Swapping residues on a nanobody against a HutD-family protein

The target was a HutD-family protein from Bacteroidales, possibly a single domain of it.

Target sequence: MKIIRQEDYPTNAWAGGITREVFIYPESSSLAARNFDVRISSAVIDSTESRFSDFSGYTRYIMPLEGDIRLFIANREIRLKKAHPYKFSGSIPVCSANTPGAIDFNVIARDGTEVEVHIAADGDAFNTDRPAIVFALDNIEVNHTPLRRYDTALLSAPFHLSGGKAAIIRR

Starting nanobody, numbered sequentially along the chain: QVQLVESGGGLVQPRGSLRLSCAASGFTDSIIKMSWYRQAPGKEREMVSTIYRRVYYTNYSDSVKGRFTISRDNAKNTVYLHMNSLKPEDTAVYYCNANTSSGSPWGQGTQVTVSS

Folding the sequences together gives this model.
Amino acid sequence: MKIIRQEDYPTNAWAGGITREVFIYPESSSLAARNFDVRISSAVIDSTESRFSDFSGYTRYIMPLEGDIRLFIANREIRLKKAHPYKFSGSIPVCSANTPGAIDFNVIARDGTEVEVHIAADGDAFNTDRPAIVFALDNIEVNHTPLRRYDTALLSAPFHLSGGKAAIIRR
Amino acid sequence: QVQLVESGGGLVQPRGSLRLSCAASGFTDSIIKMSWYRQAPGKEREMVSTIYRRVYYTNYSDSVKGRFTISRDNAKNTVYLHMNSLKPEDTAVYYCNANTSSGSPWGQGTQVTVSS
């Protein structure tokens, strides 16, 4: 099991905030090259409005961690809910509005990649050895190893979650 | 409605050290990030360092990387700038700024003078 502390995430500053790269696979891939299979990120959004970049060939998931975030897709407004990942195609035009300082969580996966994105709670157990990314939503333990809120565990073995919630991404 | 008070400025010799403090009061929960800026005579105000309140991220201008460290004490609503290996070109008025959900207030500044 590998632990990544939030202070160690690669982080890019941009005009409207910062984005932390929680995970990218394969390891040699990058956002700029668009050659990744899975990318997980979390932004602190100082601005109040954004237009999403085109990610044709990818499927996206987004949820708020802090503050309020709304998406505008076609003629619909979607109010995102904490602990409820919202799935959408990376090829569609999306605009967003948010409370200043909102924090989001993003998963971008190449179309055809069989990813599972869901929220796990205290006491949940995962009895497979599929590669898993565990992103802590609270101070939790994964197989009795402590994770602070917003830390990540990477593992390919059965695991048990206690103490709170986490976002689970399996590929 | 966030108010900021800087302190800790003064006269220091080259290669010396100094610690600045910025105490925030009012609606401090609205603070997204706090920054130190500086303004030397005849120059524009420039960013020195930034620290986010609710996540672990700090940033530094190239001119201070490796010499200055920003830190926070959220219990005291205070941000610090630890300045080491000071140079005459670090002479400036240092200002604290907070980015909040409702505005971006400034402190009144504290003078740092590095004598050559």

All structures and outcomes here were computed rather than measured, with each effect judged by comparing predicted interfaces.

The first trial made two swaps in the nanobody, R54K in CDR2 and N99L in CDR3. R54 had formed a salt bridge with the target's E66, while N99 had no consistent contact. The pair scored above the starting design and became the template, the design on which further swaps were made. K54 kept the salt bridge, and L99 now rested against D46 in a target loop. Leucine may have helped by covering more surface beside that aspartate, though the two swaps were not tested separately.

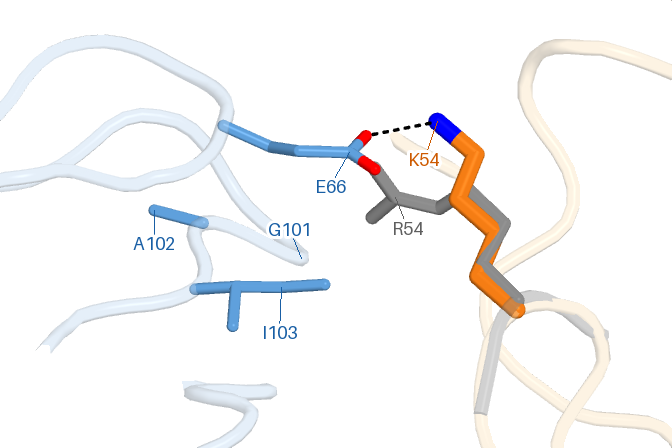
R54K near the target's E66, G101, A102 and I103, with the old side chain in gray, the new one in orange and target residues in blue. The close-ups each come from a single predicted structure, whose polar contacts are dashed; some don't hold up in repeat predictions, and the text doesn't count them.

Next came D29F, at a CDR1 position with no regular contact with the target. It scored far below the template, and the nanobody could no longer be placed reliably. With no direct contact to lose, the cause is unclear, although trading a small charged residue for a large ring might have disturbed the loop's shape.

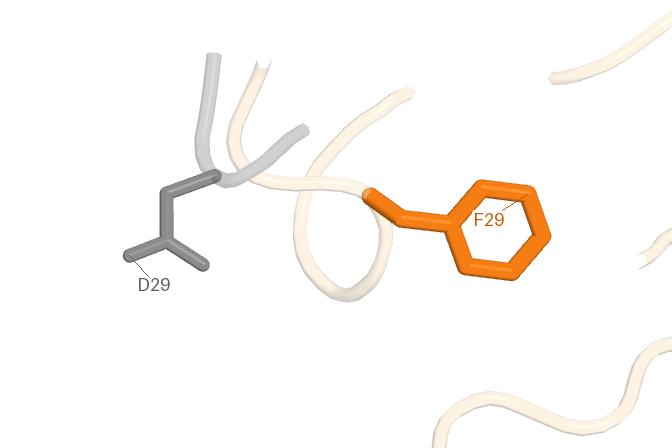
D29F laid onto the template's pose, with no target residue close enough to draw.

Trial 3 combined Y57H in CDR2 with L99Y. Y57 had lain against T11 and I18 on the target's strands, and L99 against D46. The result fell below the template. H57 still reached both of its partners, Y99 stayed against D46 and added a hydrogen bond to its backbone, and the nanobody's Y56 gained a hydrogen bond to the target's R148. The contacts alone don't explain the drop, but histidine's smaller, more polar ring may have covered I18 less well.

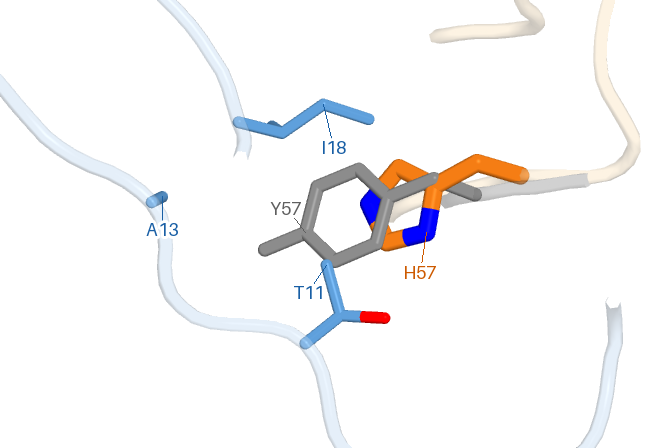
Y57H beside the target's T11, A13 and I18.

I32L changed a CDR1 residue that sat against the target's P100 and G101. This variant scored far below the template and had no dependable binding pose. Leucine has the same atoms as isoleucine but branches one carbon farther from the backbone, so the likely issue was shape, either at the target surface or within the loop.

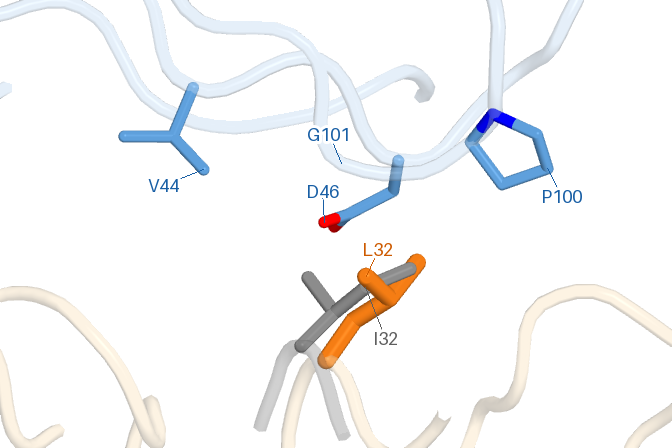
I32L with the target's V44, D46, P100 and G101.

The fifth trial paired V55D in CDR2 with S101A in CDR3. V55 had been tucked against the target's R20 and V44, and S101 had touched P100. Together they scored far below the template, leaving the complex without a well-defined arrangement. An aspartate might seem a good partner for R20, but burying a charge beside the hydrophobic V44 would be costly. That is a plausible cause, though S101A may have contributed.

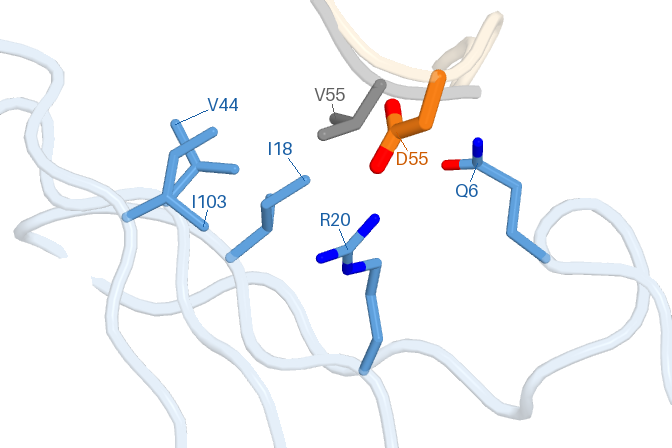
V55D laid onto the template's pose, near the target's Q6, I18, R20, V44 and I103.

In trial 6 the swaps were T58R in CDR2 and S104K in CDR3, where neither original residue had a lasting contact with the target. The variant scored above the template and replaced it. Neither new side chain made a lasting contact either, so the interface offers no direct explanation. Both added positive charge, which might suit a site containing E7, D46 and E66, or they may have influenced the loops.

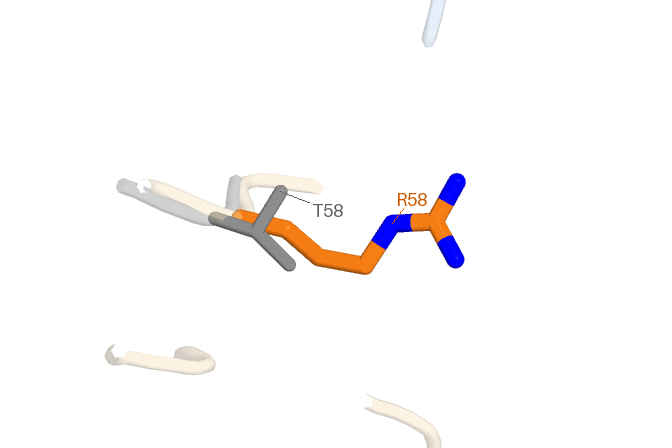
T58R, with no target residue within drawing distance.

Y56N in CDR2 was then tried with L99N, which restored the starting residue there. Y56 had leaned on Q6 and E7 in a target helix and made a backbone hydrogen bond to Q6, while L99 had met D46. The pair scored below the template. N56 preserved those contacts and added a hydrogen bond to E7, but N99 only grazed D46, and the nanobody's Y52 no longer lay against that aspartate. Looser contact around D46 seems the likelier cause, in keeping with the first trial.

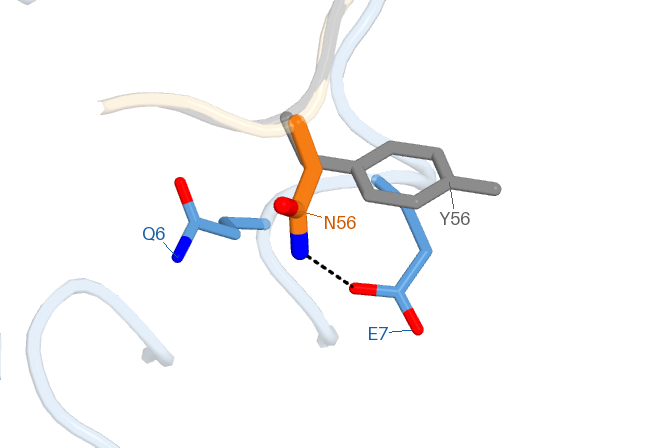
Y56N next to the target's Q6 and E7.

Trial 8 introduced I32W, replacing the isoleucine that met P100 and G101. It scored about level with the template, which stayed as it was. The tryptophan kept both contacts and extended to D46, touching it and forming a hydrogen bond. Those gains may have offset the cost of fitting a larger residue. Since tryptophan was tolerated and leucine was not, size or hydrophobicity alone could not account for this position.

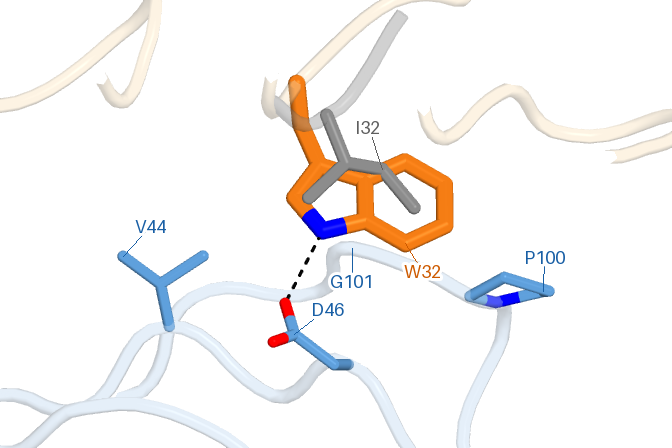
I32W among the target's V44, D46, P100 and G101.

Y57L, on its own, replaced the ring that spanned T11 and I18. The design scored far below the template. L57 touched only I18, and the nearby V55 lost its contact with the target's V44. This isolated the value of Y57: its long, flat side chain probably bridged the two target residues and helped seat the rest of CDR2.

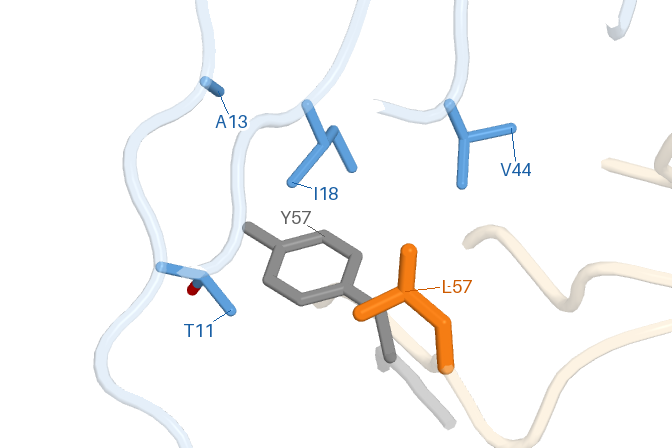
Y57L with the target's T11, A13, I18 and V44.

Trial 10 brought together I32N and Y52V. I32 had rested on P100 and G101, while Y52, in CDR2, had covered I18, V44 and D46 and hydrogen-bonded to D46. The combination landed far below the template, and no trustworthy pose emerged. Valine lacks the reach and hydroxyl of tyrosine, and asparagine put a polar group against a proline, so either swap could have been responsible.

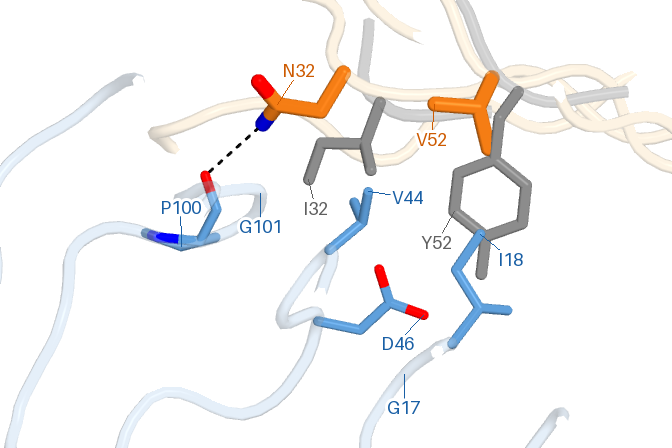
I32N and Y52V near the target's G17, I18, V44, D46, P100 and G101.

Y52F and V55T followed. Y52 had its hydrogen bond to D46 and its contacts with I18, V44 and D46, and V55 by now touched the target's Y150 as well as R20 and V44. The variant scored far below the template, with its position on the target uncertain. Both swaps roughly preserved shape but changed polarity: one removed the hydroxyl that bonded to D46, and the other put a hydroxyl into a largely nonpolar contact. Either change may have mattered.

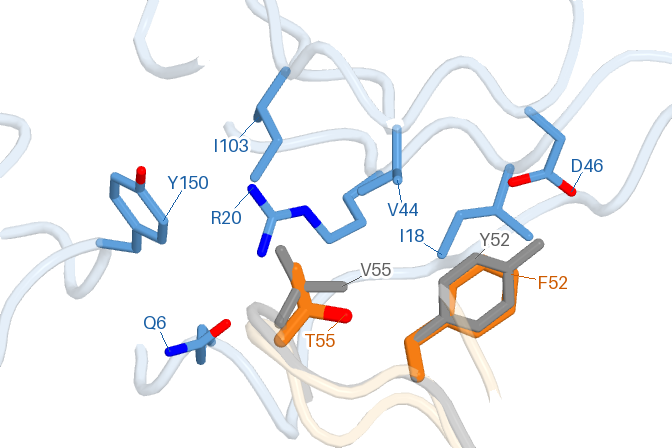
Y52F and V55T laid onto the template's pose, near the target's I18, R20, V44, D46 and Y150.

Trial 12 tested R53F at a CDR2 position that had no steady partner on the target. It scored above the template and was carried forward. F53 had no steady partner either, so the contacts don't account for the gain. Sitting next to Y52, it may have favored a loop shape that presented the contacting residues well.

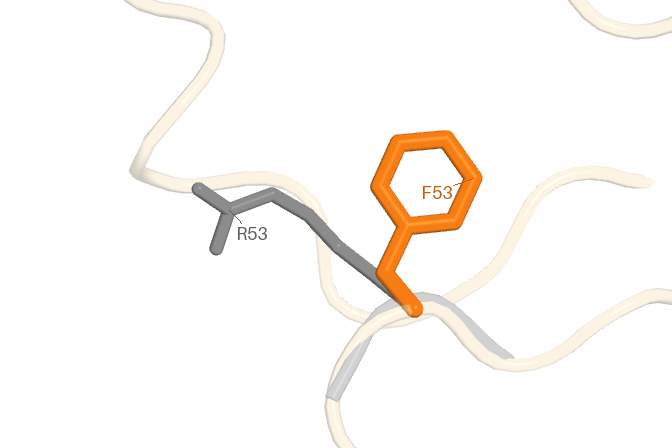
R53F, with no target residue near enough to show.

The next pair was Y56S and S101M. Y56 had held its contacts with Q6 and E7, while S101 by this point only brushed P100. The variant scored roughly even with the template and was not adopted. S56 kept the backbone hydrogen bond and both contacts, and M101 made fuller contact with P100. This suggests that position 56 worked largely through its backbone, although a gain from methionine could have masked a loss.

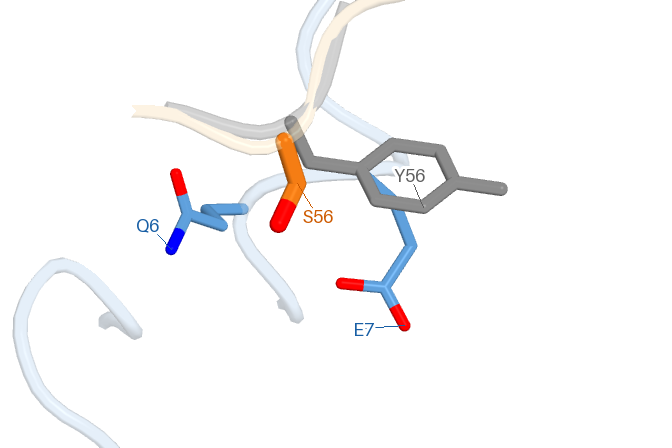
Y56S beside the target's Q6 and E7.

Trial 14 used Y57D and L99A, replacing the residue against T11 and I18 and the one against D46. It scored far below the template, and the prediction did not settle on a reliable complex. A short, charged aspartate would be a poor cover for I18, and alanine would struggle to reach D46, so two contact areas were probably weakened at once.

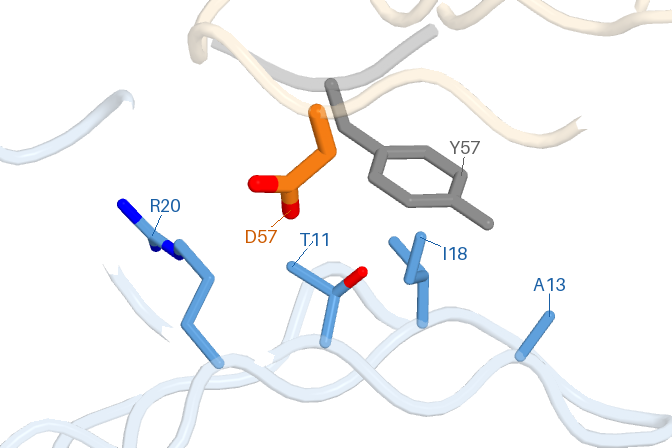
Y57D near the target's T11, A13, I18 and R20.

Y56W and Y57T changed neighboring tyrosines, the first against Q6 and E7 and the second against T11 and I18. Their combined effect left the design far below the template. W56 retained the old contacts and also reached R148. T57 touched I18 and R20 but not T11, and Y52 stopped resting against D46. The loss of T11 echoed Y57L and points toward position 57, though the tryptophan cannot be cleared.

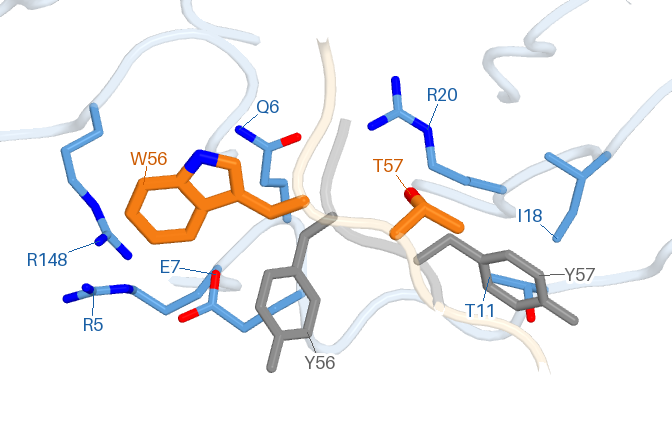
Y56W and Y57T with the target's Q6, E7, T11, I18, R20 and R148.

Trial 16 made the swaps Y57V and S101V. Y57 had spanned T11 and I18, and S101 had only lightly touched P100. This design scored below the template. V57 met I18 and R20 but missed T11, while V101 remained at the edge of contact with P100. Losing the tyrosine's reach was again the probable cost, though the contacts don't show why the drop was smaller than with leucine or threonine.

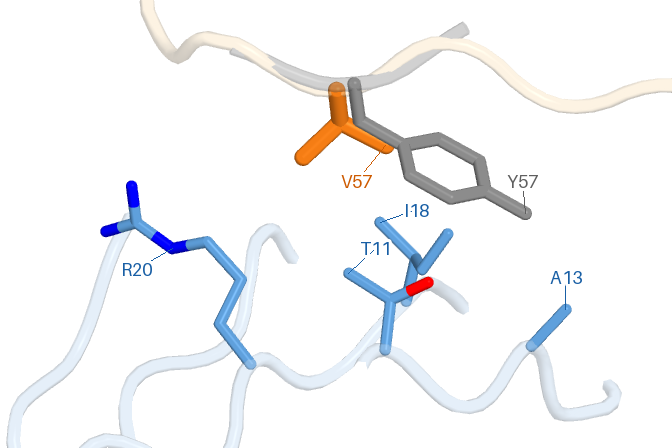
Y57V beside the target's T11, A13, I18 and R20.

In trial 17, Y52N accompanied Y56A. Y52 had lain across I18, V44 and D46, with a hydrogen bond to D46, and Y56 had met Q6 and E7. The pair scored below the template. N52 lost D46 and only skimmed I18 and V44, whereas even alanine at 56 kept its contacts and backbone hydrogen bond. Position 52 was therefore the likelier source of the loss. A pose survived without the hydrogen bond to D46, so that bond alone probably did not explain the earlier collapses.

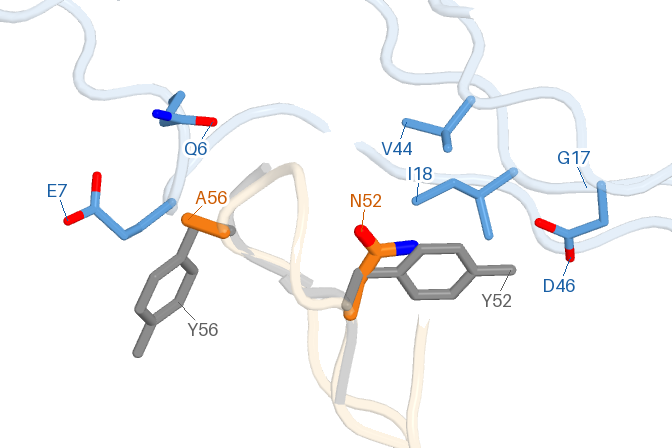
Y52N and Y56A near the target's Q6, E7, G17, I18, V44 and D46.

The best design overall was the template from trial 12, carrying R53F, R54K, T58R, N99L and S104K. It scored far above the starting nanobody, and its predicted interface was moderately confident.

Final sequence: QVQLVESGGGLVQPRGSLRLSCAASGFTDSIIKMSWYRQAPGKEREMVSTIYFKVYYRNYSDSVKGRFTISRDNAKNTVYLHMNSLKPEDTAVYYCNALTSSGKPWGQGTQVTVSS

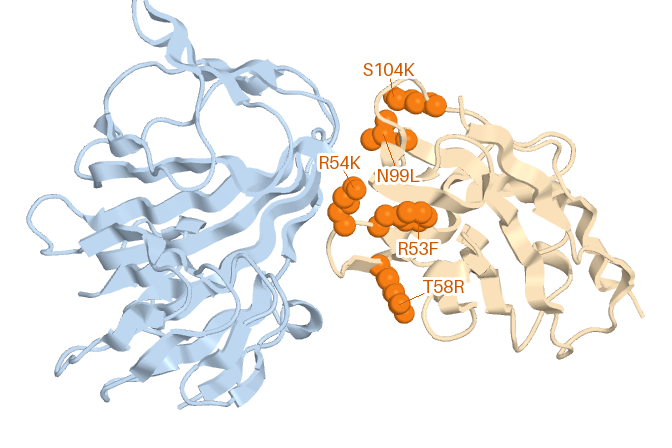
The whole final complex, with the target in pale blue, the nanobody in pale orange and the side chains that differ from the start as orange spheres.

Against this target, the predictions favor a CDR2 that covers the strand surface around I18 and V44. That means tyrosine at 57 to span T11 and I18, tyrosine at 52 to cover I18 and V44 while hydrogen-bonding to D46, and a small nonpolar valine at 55 against R20, V44 and Y150. The evidence is most direct for Y57, since the other two were changed only in pairs. Around D46, the favored design also had a salt bridge from K33, which was never varied, and a leucine at 99. Position 32, against P100 and G101, accepted isoleucine or tryptophan, while position 56 kept its backbone bond to Q6 with every side chain tried.

The predictions also favor F53 and the R58 and K104 pair, although none had a steady target contact, and K54's salt bridge to E66 was not among the final contacts. They argue against smaller side chains at 52 and 57, polar ones at 55, leucine at 32 and phenylalanine at 29. Extra hydrogen bonds did not by themselves make a better predicted interface, so the safer course is to preserve the fit around T11, I18, V44 and D46.